# Mutating a minibinder against an Actinomycetes phosphatase

The target is a phosphatase from Actinomycetes.

Target sequence: MISPTAPQILAETDAILFDFNGTLSNDEDLLQSCYAQALLELNYPALGVTEYEALLGRSEPDIAETLIRARSDKDIKAQTTLLIDAVARQYQTACQQVPRVSTATVFMIKELAKTHKLGIVTGTLRRLIEPVLSDLGIAEYFHTVITIEDVHKGKPAPEGFLLGAAHLHISPSKIMVFEDSAAGVAAAHAAGMKVIAVGPAAGLSEFLEKIEDFPHIAV

Starting minibinder: MRYRWVLDVRKEAASEEEIDDVEDELRERLPDAEVEREPLDEDSDVARFLIDYDEDADPKEIALALARVQESYPNTEGPKLDFYDDD

Predicted starting complex, target first:
């Protein structure tokens, strides 16, 4: 089913800001596996059955520190850094073997870039996202990539999205956001932007999955 | 078209002294910006601060400064971006 609202919103926007993990990249299970393996490499107790799920939506530094604090009372900063290092290596290796940004998504990015300025606003680390964008040859389509290192407060604070707007030099009212999390939706709304929720909870994931006929696919 | 950053303080949540303190901290953290309290009428619910700077300024430094002010003054709202014409 095609929603008339999505084509009208897209036509009325000048820029698109994307969330990365869970939106452009289907990598939640991969990240969980990376954390599980990295904890074992550092000789820490395994992830609990629901432990990672309870941390979904937090920034990567926050997740890593939380997992270390649950397992150690010494050298928290140093051990958090080691955990992040291990996760980053495993994430990069896995994404090179099996890309988590689909070819359909890559095509959509290239098509949208013809008519819109594109950017990314993510709670992940620059060293996780940049190699993925480079390896897929899509880094050049994004005018800005705002990572957790660029902000003082992560989602649901609007800071990252406002930075994205400032870098694009486009009013928030002319920006559409694609997000898969409640915190991200709240951040985008607080920034004064239009939001399309994606993924299983949105019921509108067909927009991202039906890009063969973009821009004719309505959401 | 130009843009400015906007930070509001709800008057019900702050004394005039506290609003003055917010203004002072904005000027201290953003010495190269023009900070102005918008002359809203007496019935306005907010004291509004407009932060203007050269288009060459790094928006990340401005956003960080505003976030630091908001940590010190949790009764602030925003920030927002306001795009306007040069009149």
């Amino acid at each position: 089913m095609i929603s008339p609202t999505a084509p009208q919103i897209l036509a009325e926007t000048d820029a698109i800001l994307f969330d990365f993990n869970g939106t452009l990249s289907n990598d939640e299970d991969l990240l969980q596996s990376c954390y599980a393996q990295a904890l074992l490499e550092l000789n820490y107790p395994a992830l609990g059955v629901t432990e990672y799920e309870a941390l979904l939506g937090r920034s990567e530094p926050d997740i890593a520190e939380t997992l270390i604090r649950a397992r150690s009372d010494k050298d928290i900063k140093a051990q958090t850094t080691l955990l992040i290092d291990a996760v980053a290596r495993q994430y990069q290796t896995a994404c090179q073997q099996v890309p988590r940004v689909s070819t359909a998504t890559v095509f959509m990015i290239k098509e949208l870039a013809k008519t819109h300025k594109l950017g990314i606003v993510t709670g992940t680390l620059r060293r996780l996202i940049e190699p993925v964008l480079s390896d897929l040859g899509i880094a050049e389509y994004f005018h800005t990539v705002i990572t957790i290192e660029d902000v003082h407060k992560g989602k649901p604070a609007p800071e990252g999205f406002l930075l994205g707007a400032a870098h694009l030099h486009i009013s928030p009212s002319k920006i559409m956001v694609f997000e898969d999390s409640a915190a991200g939706v709240a951040a985008a709304h607080a920034a004064g932007m239009k939001v399309i929720a994606v993924g299983p909870a949105a019921g509108l994931s067909e927009f991202l999955e039906k890009i063969e006929d973009f821009p004719h696919i309505a959401v | 078209m130009r843009y400015r950053w906007v930070l509001d303080v709800r008057k019900e949540a702050a004394s005039e002294e506290e609003i003055d303190d917010v203004e002072d901290e904005l000027r201290e953290r953003l010495p190269d910006a023009e900070v102005e309290r918008e002359p809203l009428d007496e019935d306005s619910d907010v004291a509004r601060f407009l932060i203007d700077y050269d288009e060459d300024a790094d928006p990340k430094e401005i956003a960080l400064a505003l976030a630091r002010v908001q940590e010190s003054y949790p009764n602030t709202e925003g920030p927002k971006l306001d795009f306007y014409d040069d009149d």

Every structure and outcome here is a computational prediction, and none comes from an experiment.

## K60->L and A67->Y

The first variant changes two residues in helix 2 of the parent sequence, the best binder so far. K60 forms a salt bridge with the target's D150 and rests against its L163, while A67 touches the target's H152.

Predicted binding is weaker, and the variant has no reliable pose. Leucine cannot keep the salt bridge, and tyrosine may be too large for the space, so either could be responsible.

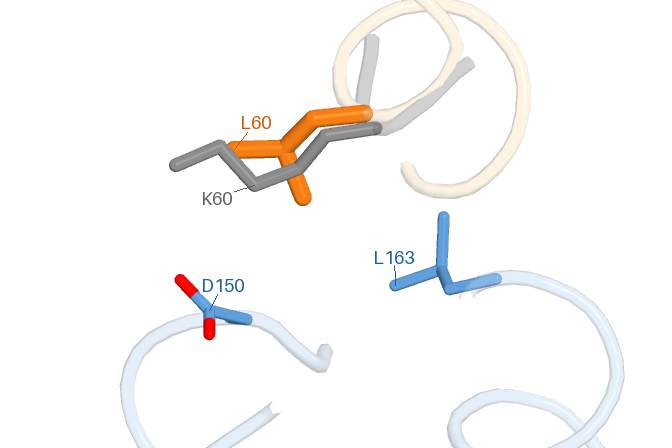
K60->L near the target's D150 and L163, with the variant laid onto the parent's pose and the old side chain gray, the new one orange and target residues blue. Here and below, any dashes link polar atoms that lie close in one sampled model; the text counts only contacts that most of the models share.

## L81->V

L81, on the binder's strand 4, lies against the target's L162, A165, A166 and P172.

The mutation is predicted to destabilize the complex, and no convincing binding mode emerges. Valine is also hydrophobic, but it is shorter and branches closer to the backbone, so it may fit this surface less well.

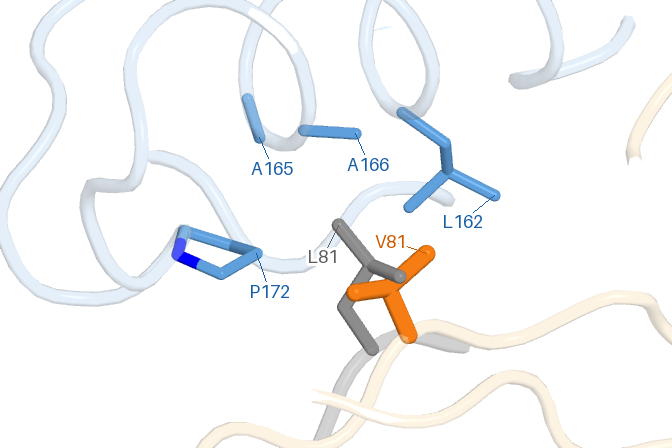
L81->V with the target's L162, A165, A166 and P172.

## A67->K

This variant changes only the binder's A67, which touches the target's H152.

The lysine is predicted to be harmful, leaving the binder's placement uncertain. Both variants with a large residue here have fared poorly, which suggests limited room. The target's nearby K153 might also repel a positive charge.

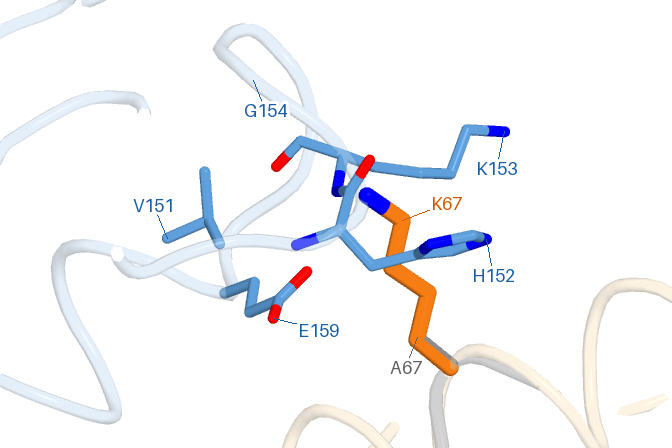
A67->K, laid onto the parent's pose, beside the target's V151, H152, K153, G154 and E159.

## G78->P

G78 sits in a binder loop and only grazes the target's P158.

With proline, predicted binding is much stronger, and this variant becomes the parent sequence. P78 lies against the target's G192, and the whole binder shifts. Its W5 gains contact with the target's A166 and P172, and its A63 with L162. In exchange, the binder's A67 and E71 let go of the target's H152, and L81 leaves L162.

Glycine is the most flexible residue and proline the most constrained, so the mutation may hold the loop in a shape that seats the rest of the interface better.

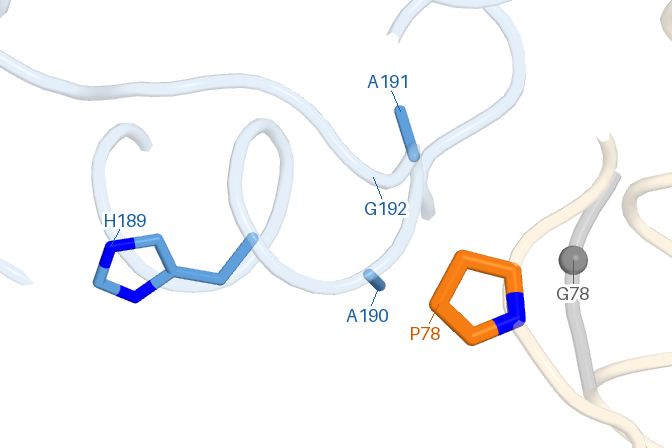
G78->P, with the old binder laid onto the new pose, near the target's H189, A190, A191 and G192.

## A63->R and E71->W

Both positions are in the binder's helix 2. A63 nestles against the target's L162 and L163, and E71 now forms a salt bridge with its K153.

Together the mutations are predicted to destabilize the complex severely, and no dependable pose remains. Arginine probably crowds the two leucines, while tryptophan gives up the charge pair. Their separate effects are unknown.

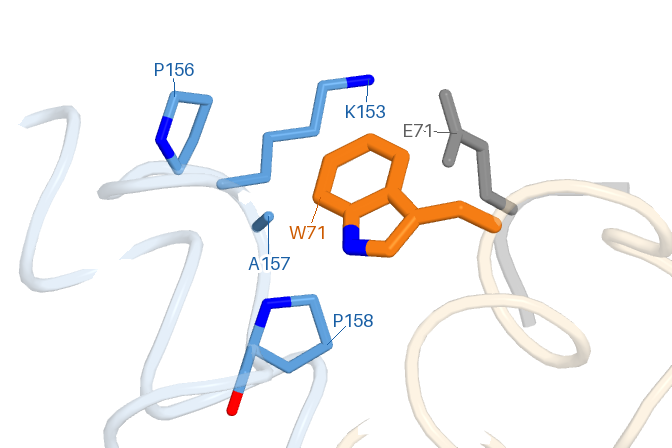
E71->W, laid onto the parent's pose, with the target's K153, P156, A157 and P158.

## P59->L and K80->E

P59, in the binder's helix 2, touches the target's H167. K80, on strand 4, makes only faint contact with the target's S171 and P172.

This pair is predicted to stabilize the complex, and both mutations join the parent sequence. L59 covers the target's A166 as well as H167, and E80 forms hydrogen bonds with its S171 and S173. Leucine offers more nonpolar surface, and a carboxylate is a good acceptor for serine hydroxyls, so either or both may contribute.

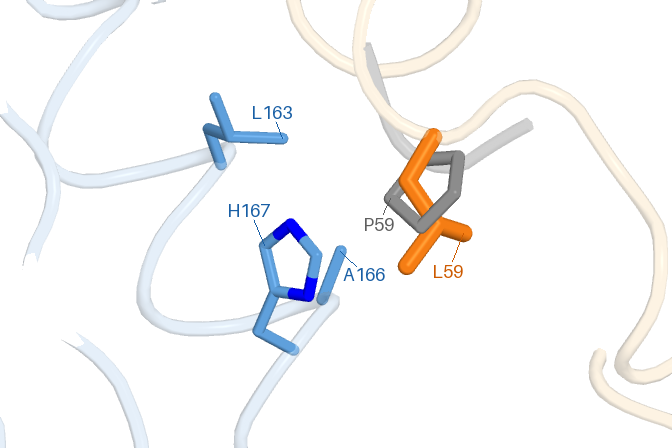
P59->L with the target's L163, A166 and H167.

## E71->W and P79->H

In the current parent sequence, E71 only brushes the target's K153, A157 and P158. P79, in the binder's loop, lightly touches the target's L162 and P172.

Predicted binding is far weaker, with no trustworthy pose. Such light contacts do not explain so large a loss. Tryptophan may fit poorly at 71, or the loop may need its proline, but this variant cannot distinguish the two.

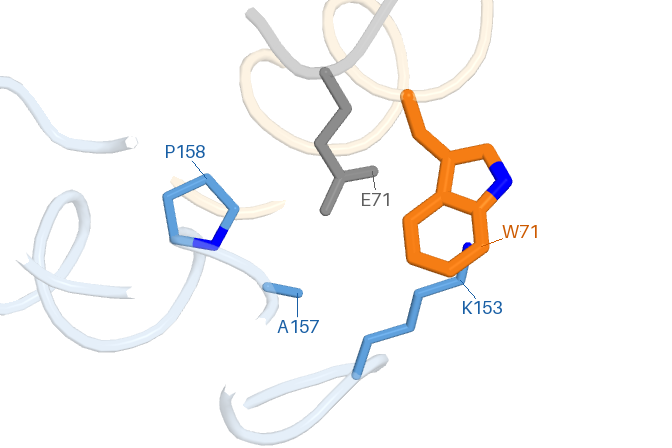
E71->W, laid onto the parent's pose, beside the target's K153, A157 and P158.

## E71->R and F83->Y

The binder's E71 has the same light contacts with the target's K153, A157 and P158, and F83, on strand 4, skims its H169.

The combination is predicted to be harmless but brings no clear gain, so the parent sequence stays. R71 just reaches K153, and Y83 skims H169 as before. Both side chains seem peripheral in this pose, although opposing effects could cancel.

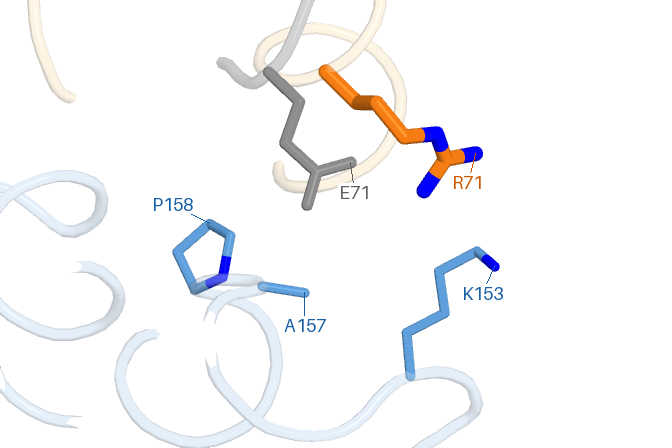
E71->R with the target's K153, A157 and P158.

## A63->G

Here the only change is to the binder's A63, whose methyl group meets the target's L162 and L163.

Removing that methyl is predicted to be very harmful. G63 makes only glancing contact with the target's E159 and L162. Glycine probably leaves a gap, and it also tends to weaken helices. Given the earlier arginine variant, alanine looks like a close fit.

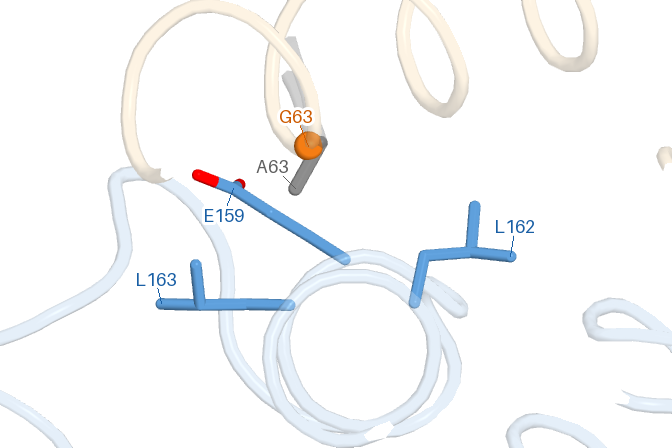
A63->G with the target's E159, L162 and L163.

## Q70->W

Q70, in the binder's helix 2, forms a hydrogen bond with the backbone of the target's A190.

Predicted binding hardly changes, and the mutation is not kept. W70 rests on the target's A157, P158 and A190. The added nonpolar contact may roughly offset the lost hydrogen bond, and there appears to be room here for a large side chain.

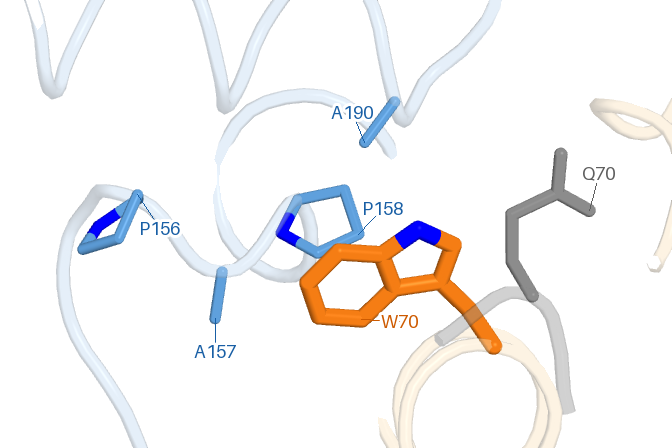
Q70->W with the target's P156, A157, P158 and A190.

## Y3->F

Y3, on the binder's strand 1, leans on the target's H169.

Phenylalanine is predicted to be harmless, with no advantage, and the parent sequence keeps its tyrosine. F3 makes the same contact, which suggests that the hydroxyl adds little.

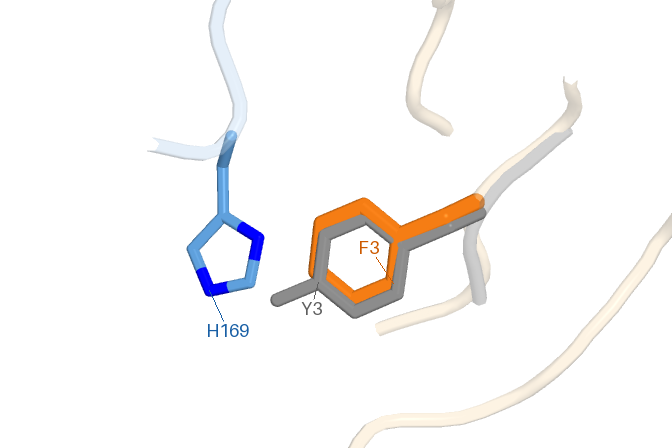
Y3->F beside the target's H169.

## L64->Y and L81->R

L64, in the binder's helix 2, contacts the target's H152 and E159. L81 now lies along the target's H169, I170 and S171, with a backbone hydrogen bond to S171.

The variant is predicted to destabilize the complex greatly. Y64 keeps the same partners. R81 retains the backbone bond and touches S171 and P172, but loses H169 and I170. Elsewhere, the binder's E80 gains a hydrogen bond to the backbone of the target's S173, but K60 loses its salt bridge with D150, and the binder's R68 comes near the like-charged K153.

Poorer packing at 81 and less favorable charge pairing could both matter, and neither mutation can be blamed alone.

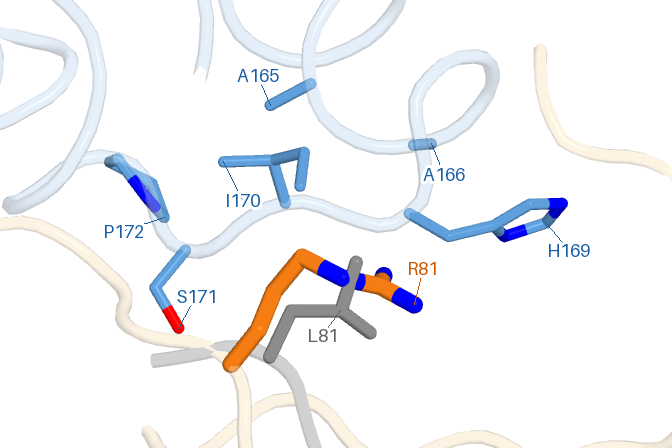
L81->R with the target's A165, A166, H169, I170, S171 and P172.

## W5->L and A63->H

W5, on the binder's strand 1, spans the target's L162, A166 and P172. The binder's A63 sits against L162 and L163.

Predicted binding drops sharply, and the model finds no credible pose. Leucine probably covers less of the patch than tryptophan, while histidine may be too bulky at 63. Since the other changes to A63 also fared badly, this says little about W5 itself.

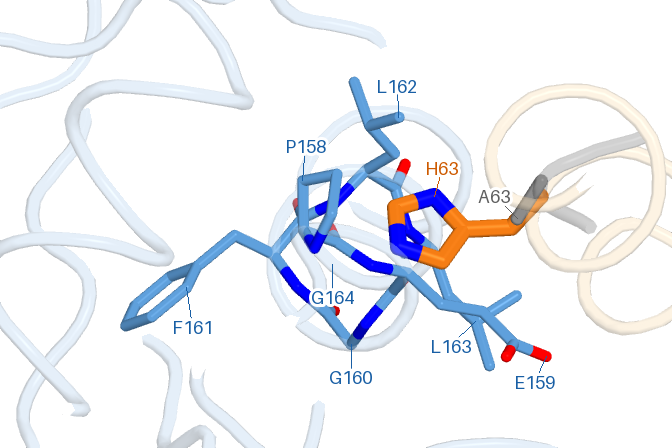
A63->H, laid onto the parent's pose, beside the target's P158 through G164, including L162 and L163.

## E71->R and L81->F

The binder's E71 lightly touches the target's K153, A157 and P158. Its L81 contacts the target's H169, I170 and S171 and makes the backbone hydrogen bond to S171.

These mutations are predicted to be harmful. R71 presses against K153, bringing positive charges together. F81 keeps its neighbors but loses the backbone bond, while the binder's W5 gains contact with the target's A165.

E71->R was tolerated alongside F83->Y, which casts suspicion on the phenylalanine, although the charge repulsion here may also count. No replacement tried at 81 appears to match leucine's shape.

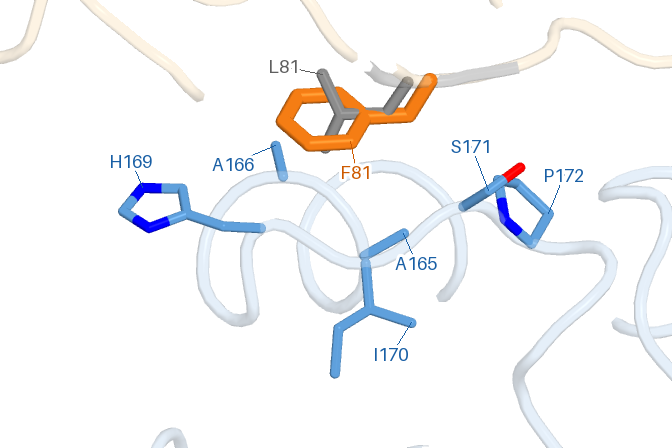
L81->F with the target's A165, A166, H169, I170, S171 and P172.

## P79->R

The binder's loop residue P79 has only slight contact with the target's L162 and P172.

Arginine makes predicted binding weaker. R79 grazes the target's S171, P172 and S173. The binder's P78 moves from the target's G192 to L162, L81 no longer rests on S171, and W5 picks up A165. These knock-on changes suggest that P79 helps shape the loop, which would also fit the earlier histidine variant.

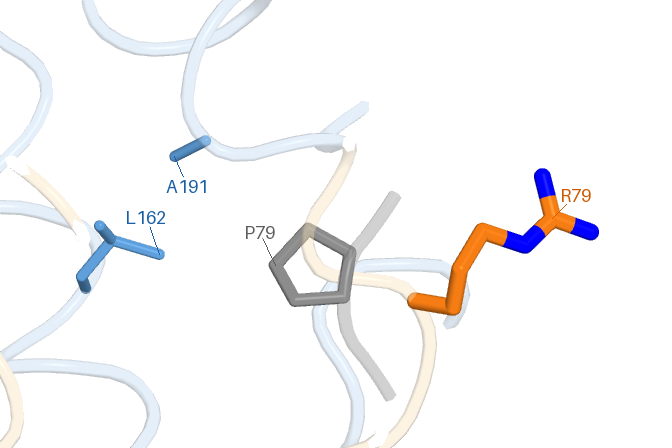
P79->R with the target's L162 and A191.

## M1->R and Q70->M

M1, at the binder's N-terminus, has no lasting contact with the target. The binder's Q70 makes its hydrogen bond to the backbone of the target's A190.

The pair is predicted to be helpful, and the variant becomes the parent sequence. R1 also makes no lasting contact, while M70 lies against the target's L162. Methionine's flexible, nonpolar chain may suit that leucine, which the tryptophan at 70 did not pack against. This makes Q70->M the likelier cause, though neither mutation is tested alone.

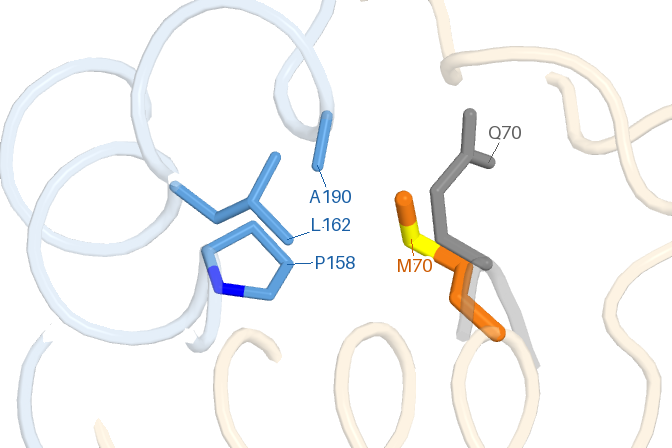
Q70->M with the target's P158, L162 and A190.

## The resulting binder

The best design carries M1->R, P59->L, Q70->M, G78->P and K80->E. Its predicted binding is far stronger than that of the starting minibinder, and its interface is modelled with confidence.

Final sequence: RRYRWVLDVRKEAASEEEIDDVEDELRERLPDAEVEREPLDEDSDVARFLIDYDEDADLKEIALALARVMESYPNTEPPELDFYDDD

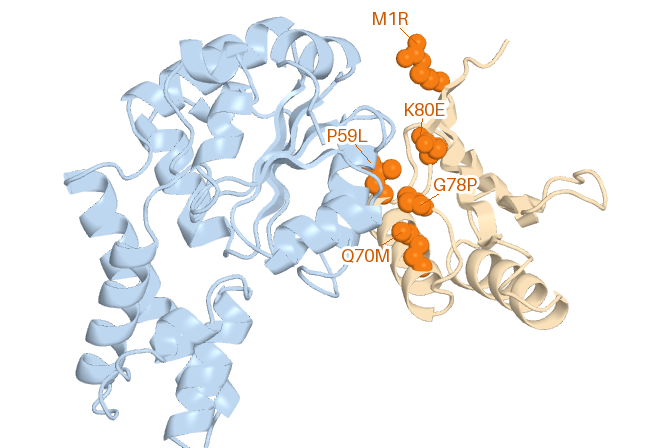
The whole final complex, with the target pale blue, the binder pale orange and the side chains that differ from the start as orange spheres.

## What this target wants from a binder

The predictions favor close nonpolar packing around the target's L162, L163 and A166, supplied by the binder's W5, L59, A63 and M70. Alanine at 63 is especially well supported, since removing its methyl alone is predicted to be very harmful. Beside this patch, the predictions favor prolines at binder positions 78 and 79, and leucine at 81 along the target's H169 to S171. Tyrosine and phenylalanine serve about equally at binder position 3.

Around the rim, the favored design pairs the binder's K60 with the target's D150, E80 with S171 and S173, and E71 with K153. The last pairing comes and goes between models, and none of these residues is tested alone.

The predictions argue against glycine or bulky residues at binder position 63, long side chains at 67, and replacing P79 or L81. Tryptophan at 71 also looks risky, though it appears only alongside other mutations.